The target is a bacterial GIY-YIG nuclease family protein, a member of a group best known for cutting DNA, and the sequence used here may be only one domain of it. The binder is a nanobody, a single antibody domain that reaches its target mainly through three loops, CDR1, CDR2 and CDR3.

Target sequence: MVWCLYVVRTIDRHLYAGVSTDVERRFAEHLRQGPKAARYLRAHQPAALVFSQEIGSRSLALKVEYRFKQLTRPQKERIVRAGQLCFDEESGRIEVPMC

Starting binder sequence: DVQLVESGGGLVQAGGSLRVSCAASGRESSAILTGWFRQAPGKEREFVAAISKFGRIIYYADSVKGRFTISRDSAKNTVYLQMNSLKPEDTAVYYCAASRSLFIRPEPSEDDYAYWGQGTQVTVSS

Residues are numbered sequentially along each chain as shown. Both the structures and the binding outcomes discussed here are computed from modelled complexes of binder and target; nothing has been measured.

In the starting model, all three loops touch the target. CDR2 gathers around target E24: the side chain of binder S52 hydrogen-bonds to it, the backbones of K53, F54, G55 and R56 do the same, and R56 also forms a salt bridge with target D22. In CDR3, L102 packs on target F27 and L49 and pairs backbone to backbone with L49, while I104 packs on target F27 and L31. In CDR1, I32 packs on target L49, V50 and F51, and R27 lies against target Q84.

The first variant is I57Y, in CDR2. The original isoleucine makes only slight contact with target E24. Introduced into this binder, I57Y is predicted to be an improvement for binding, and it is carried into the template. The tyrosine side chain now hydrogen-bonds to the backbone of target E24 and A28 and packs on E24 and F27. A likely reason is that tyrosine offers both an aromatic ring and a polar hydroxyl, where isoleucine has only a small greasy surface.

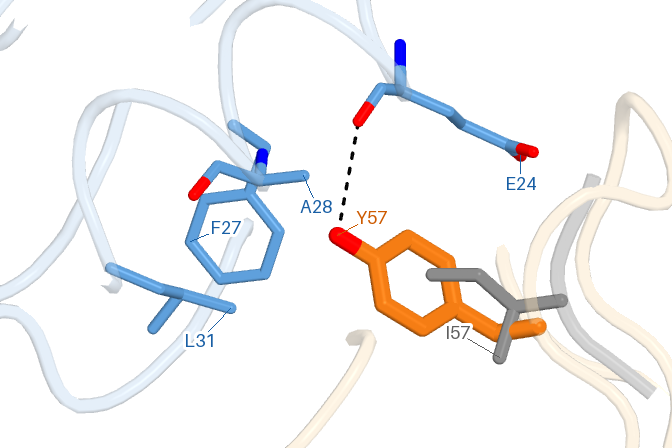
I57Y, with the old side chain in gray, the new one in orange and target residues E24, F27, A28 and L31 in blue. Each close-up shows one of several predicted models, with close polar atoms joined by dashes; the description keeps to bonds found in a majority of the models.

The next variant is I104F, in CDR3. In the template, I104 packs on target L31, P46 and A47 and pairs with A47 through its backbone. With I104F in place, binding is predicted to fall, so the isoleucine stays. The phenylalanine keeps the backbone pairing and the contact with L31 but loses its packing on P46 and A47. The larger, flat ring probably suits this small hydrophobic patch less well than the branched isoleucine.

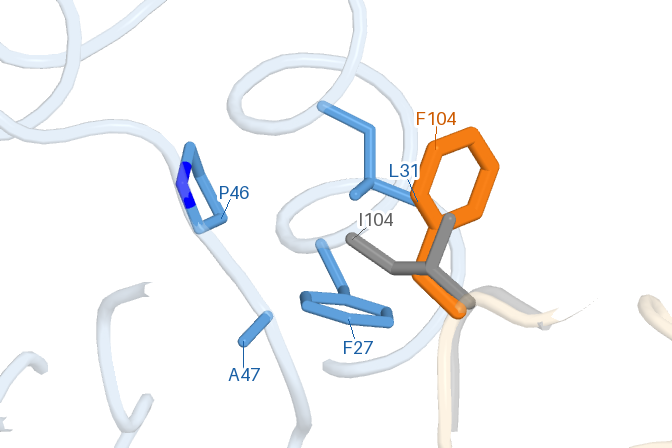
I104F beside target residues F27, L31, P46 and A47.

Two neighbouring CDR2 substitutions come together next, G55H and R56Y. G55 gives a backbone hydrogen bond to target E24; R56 gives another and packs on E24 and R25. With both applied, binding to the target is presumably reduced, and the template is unchanged. H55 hardly meets E24, Y56 keeps its contacts and adds A28, and Y57 loses its side-chain bond to the backbone of E24. Histidine's added bulk may disturb the loop, but the pair cannot show which substitution is responsible.

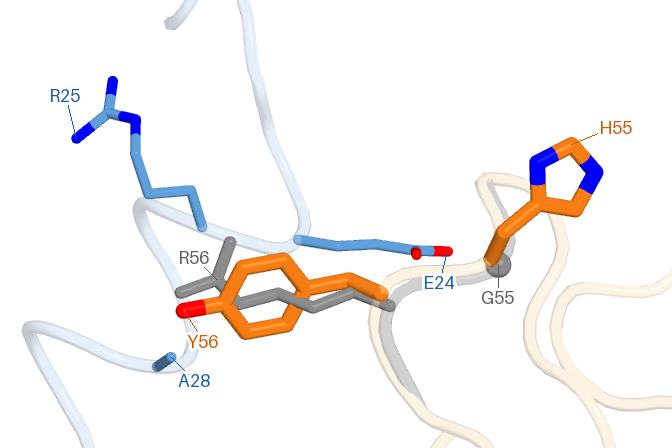
G55H and R56Y beside target residues E24, R25 and A28.

The following variant joins R27V in CDR1 with L102T in CDR3. The R27 side chain hydrogen-bonds to the backbone of target A82, while L102 packs on target F27 and L49 and pairs with L49 through its backbone. Introduced into this binder, the pair is predicted to be a large setback for binding, and neither substitution is kept. The model no longer places either residue reliably, so there are no new contacts to interpret. Valine cannot supply arginine's charge or hydrogen bonds, and threonine is smaller and more polar than leucine; either loss could matter.

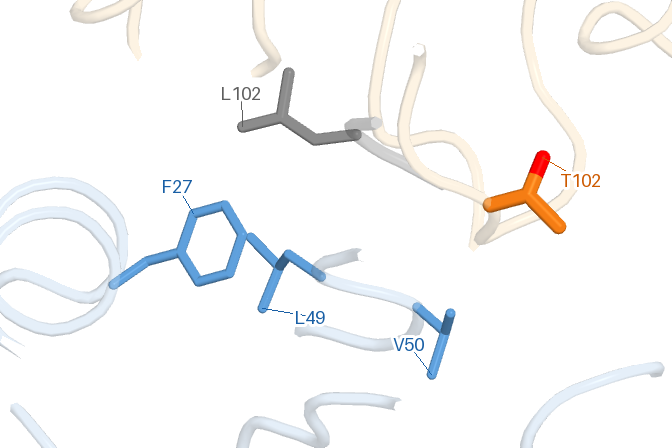
L102T, laid onto the earlier design's pose, beside target residues F27, L49 and V50.

R56Y returns, this time with L102F. As before, R56 holds target E24 through its backbone and packs on E24 and R25, and L102 packs on target F27 and L49. With these two in place, binding is predicted to fall, and the template stands. Y56 again adds A28. F102 keeps its backbone pairing with L49 but packs only on F27, and I104 gives up its backbone bond to A47. Phenylalanine's different shape may fit the leucine site poorly, though R56Y could equally contribute.

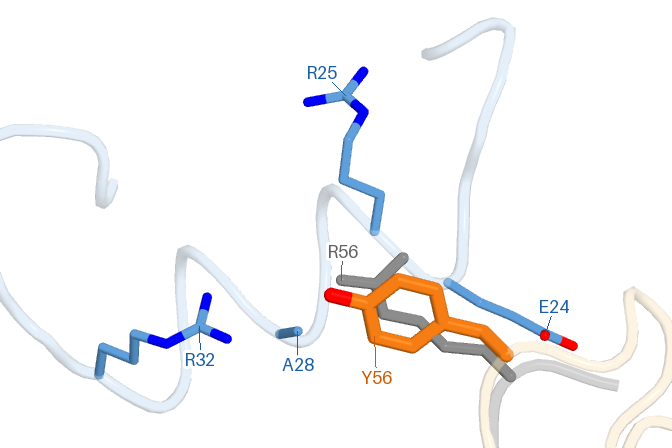
R56Y beside target residues E24, R25, A28 and R32.

S101R changes a small CDR3 residue that packs on target V50. With S101R applied, binding to the target is presumably reduced, and S101 is retained. The arginine still packs on V50, while I104 loses its contact with P46. A plausible reason is that a long, charged side chain gains little beside a hydrophobic valine.

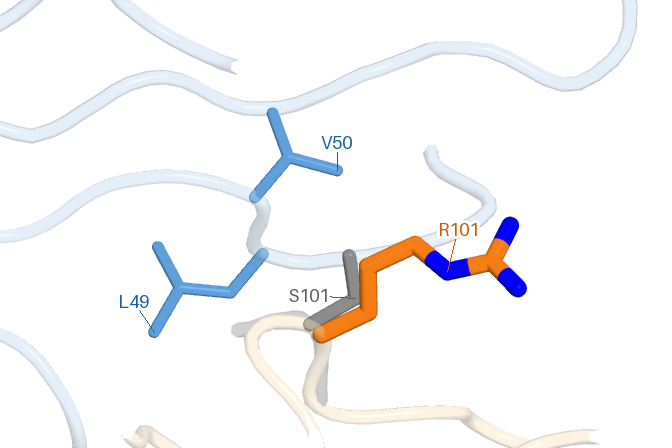
S101R beside target residues L49 and V50.

I32L is a subtle exchange in CDR1, between side chains of the same size and greasy character. I32 packs on target L49, V50 and F51. Introduced into this binder, I32L is predicted to be an improvement for binding, and L32 joins Y57 in the template. The leucine touches the same three residues, and I104 even loses its packing on P46 and its backbone bond to A47. The contacts do not explain the gain; a slightly better fit of the leucine is possible, but unproven.

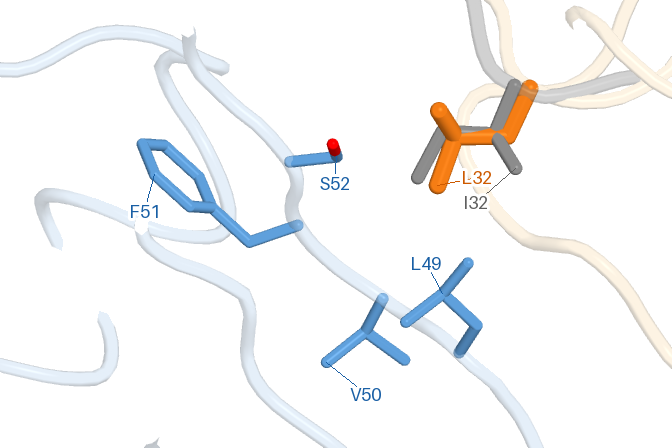
I32L beside target residues L49, V50, F51 and S52.

The next variant pairs F54S in CDR2 with D112E in CDR3. F54 packs on target E24 and bonds to it through its backbone; D112 has no steady contact with the target. With both in place, binding is predicted to rise, and both enter the template. S54 keeps the backbone bond and adds a side-chain hydrogen bond to E24, while E112 still touches nothing steadily. L102 gains packing on E24, and G55 loses its backbone bond there. Serine's polarity suits an acidic neighbour, which may help, but the two changes are not separated.

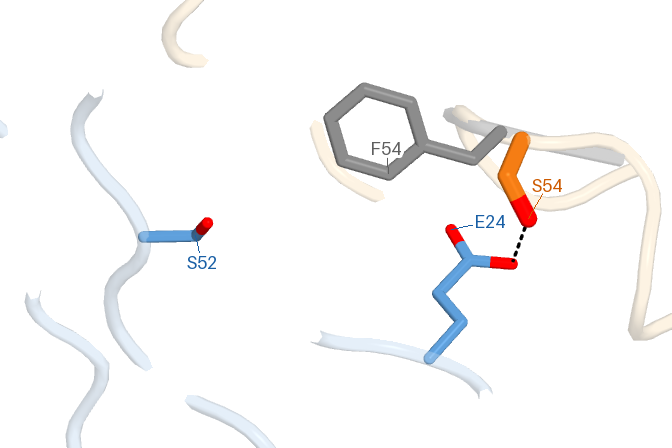
F54S beside target residues E24 and S52.

S29F alters a CDR1 residue with no steady target contact. With S29F applied, binding to the target is presumably reduced, so S29 remains. F29 makes no steady contact either, but nearby R27 loses its hydrogen bond to the backbone of target A82 and its packing on Q84. The bulky aromatic ring probably disturbs the arginine's setting without offering anything in return.

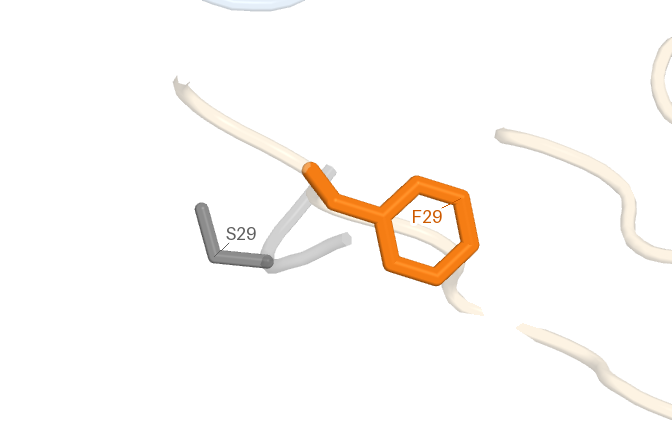
S29F, with the old binder laid onto the new pose and no target residue close enough to be drawn.

S52T adds a single methyl group in CDR2, where the S52 side chain hydrogen-bonds to target E24. Introduced into this binder, S52T is predicted to be a large setback for binding, and the serine stays. T52 keeps that hydrogen bond and even packs on E24, yet R27 loses its bond to A82, L32 its packing on F51, and R56 its backbone bond to E24. The likely problem is size: there may be no room for the extra bulk.

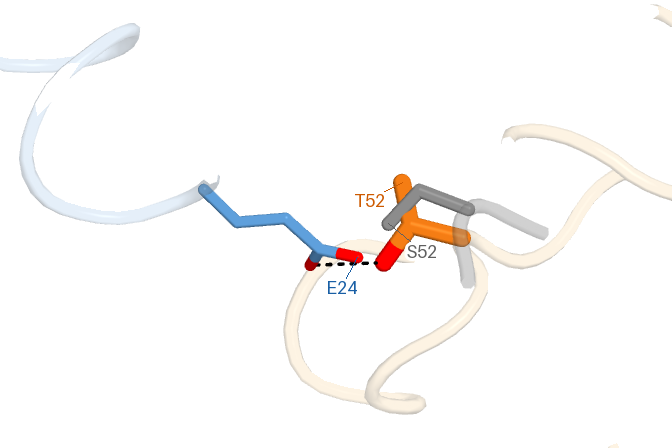
S52T beside target residue E24.

S29F is tried again, now with K53R in CDR2. S29 has no steady contact, and K53 bonds to target E24 through its backbone. With the pair in place, binding is predicted to fall a long way, and the template is unchanged. R53 keeps the backbone bond, but R27 again loses A82, R56 loses its backbone bond to E24, and Y57 loses its packing on F27. S29F alone is also predicted to weaken binding, so it probably contributes; the share due to K53R is unclear.

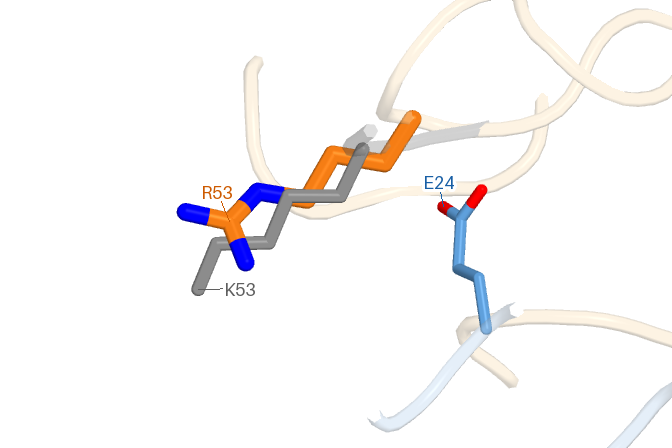
K53R beside target residue E24.

S101E places the opposite charge at the CDR3 position that packs on target V50. With S101E applied, binding to the target is presumably reduced, and S101 is kept. The glutamate still packs on V50, and R100 even gains a hydrogen bond to the backbone of A82. Since arginine here is also predicted to weaken binding, the common difficulty may be a larger, charged side chain beside a greasy residue, whatever its sign.

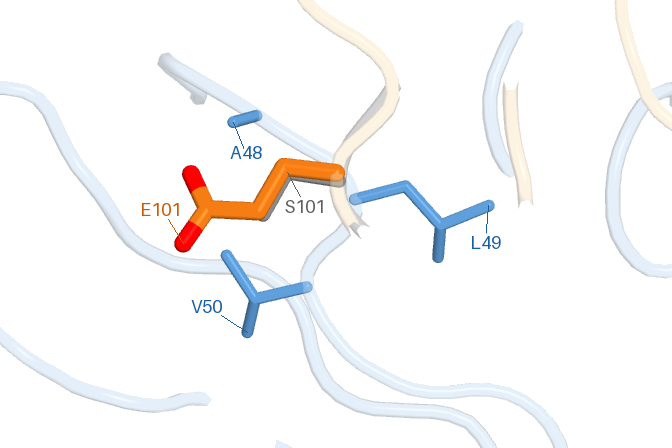
S101E beside target residues A48, L49 and V50.

K53R now appears with S101G. K53 supplies its backbone bond to target E24, and S101 its packing on V50. Introduced into this binder, the two together are predicted to be a setback for binding, and neither is adopted. R53 keeps the backbone bond and adds a side-chain hydrogen bond to target S52, while G101 only grazes L49 and V50. Glycine has no side chain to pack with, which may be the cost, though K53R is not cleared.

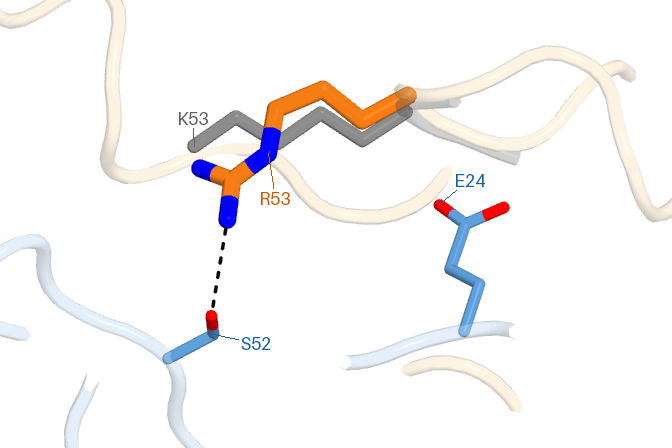
K53R beside target residues E24 and S52.

Y57R revisits the CDR2 tyrosine, which hydrogen-bonds to the backbone of target E24 and A28 and packs on E24, F27 and L31. With Y57R in place, binding is predicted to fall steeply, and Y57 stays. The arginine makes only faint contact with E24 and L31, L32 loses F51, and R56 loses both its backbone bond to E24 and its packing there. Charged and without an aromatic ring, arginine is probably a poor partner for F27 and L31.

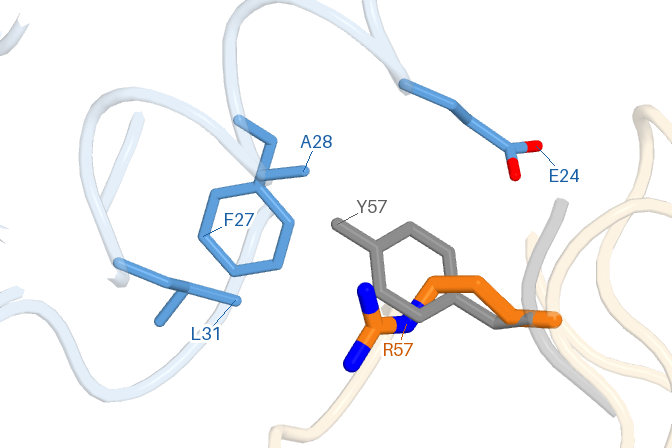
Y57R beside target residues E24, F27, A28 and L31.

R100L removes a charged CDR3 side chain that hydrogen-bonds to the backbone of target R81. With R100L applied, binding to the target is presumably maintained, at about the same level, so the template keeps its arginine. L100 lightly touches L49, V50 and R81. Its greasy surface may make up for the lost hydrogen bond, which in any case seems to carry little weight.

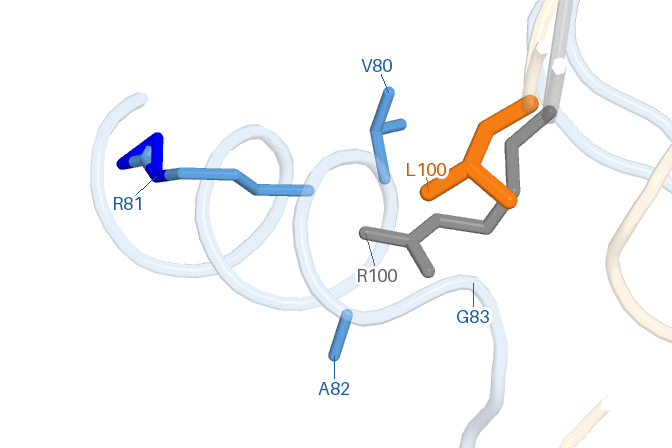
R100L beside target residues V80, R81, A82 and G83.

S54Y puts an aromatic residue back at position 54, where the serine bonds to target E24 through both backbone and side chain. Introduced into this binder, S54Y is predicted to be a neutral change for binding, and S54 remains. Y54 packs on V23 and E24, keeps the backbone bond and hydrogen-bonds to target S52, but Y57 loses its bonds to E24 and A28. Tyrosine's packing and hydroxyl may offset those losses.

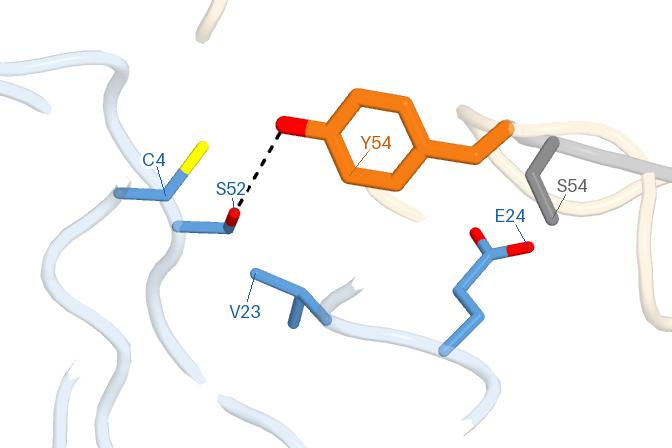
S54Y beside target residues C4, V23, E24 and S52.

S52N returns to the CDR2 serine whose side chain hydrogen-bonds to target E24. With S52N in place, binding is predicted to fall far, and S52 is kept. The model gives asparagine no dependable position, so its contacts cannot be read. Asparagine is polar but larger than serine, which fits the view that space is short here.

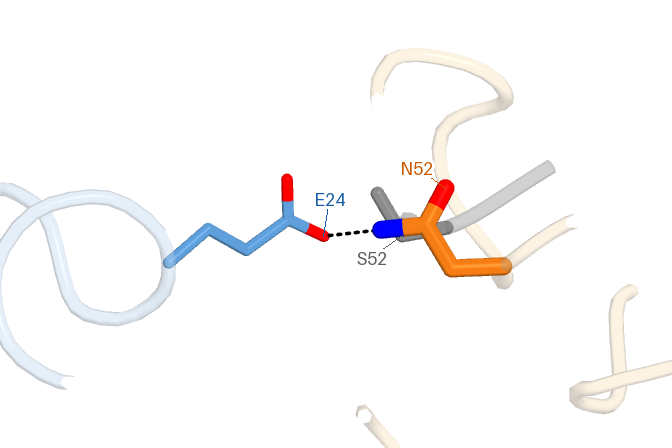
S52N beside target residue E24.

The best design is therefore the template carrying I57Y, I32L, F54S and D112E, predicted to bind far better than the starting binder.

Final binder sequence: DVQLVESGGGLVQAGGSLRVSCAASGRESSALLTGWFRQAPGKEREFVAAISKSGRYIYYADSVKGRFTISRDSAKNTVYLQMNSLKPEDTAVYYCAASRSLFIRPEPSEDEYAYWGQGTQVTVSS

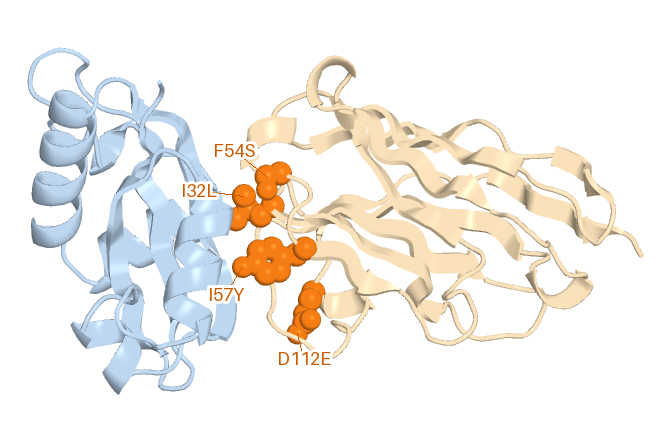
The whole final complex, with the target in pale blue, the binder in pale orange and the side chains that differ from the start as orange spheres.

Taken together, the predictions favor a binder that builds its CDR2 around target E24. Position 52 calls for serine: both larger polar replacements are predicted to cost a great deal, even when the hydrogen bond survives. Position 57 calls for tyrosine, which outdoes isoleucine and far outdoes arginine beside F27 and L31. Position 54 is more forgiving, since serine and tyrosine come out about equal, and the gain seen with F54S cannot be separated from D112E.

Around the target's hydrophobic surface, the predictions favor leucine at 32 and isoleucine rather than phenylalanine at 104. Leucine at 102 looks worth keeping, though its replacements were only tried alongside other changes. Position 101 favors a small serine over either charge, and probably over glycine. Position 100 tolerates arginine or leucine.

What to avoid is bulk at 52, charge at 57 or 101, and phenylalanine at 29, where it touches nothing yet seems to unsettle R27. Replacing R27, K53, G55 or R56 remains doubtful, because each was changed only in company. Contact lists deserve caution too: S52T keeps its key bond and is still predicted to fail, while I32L gains with no new contact to show for it.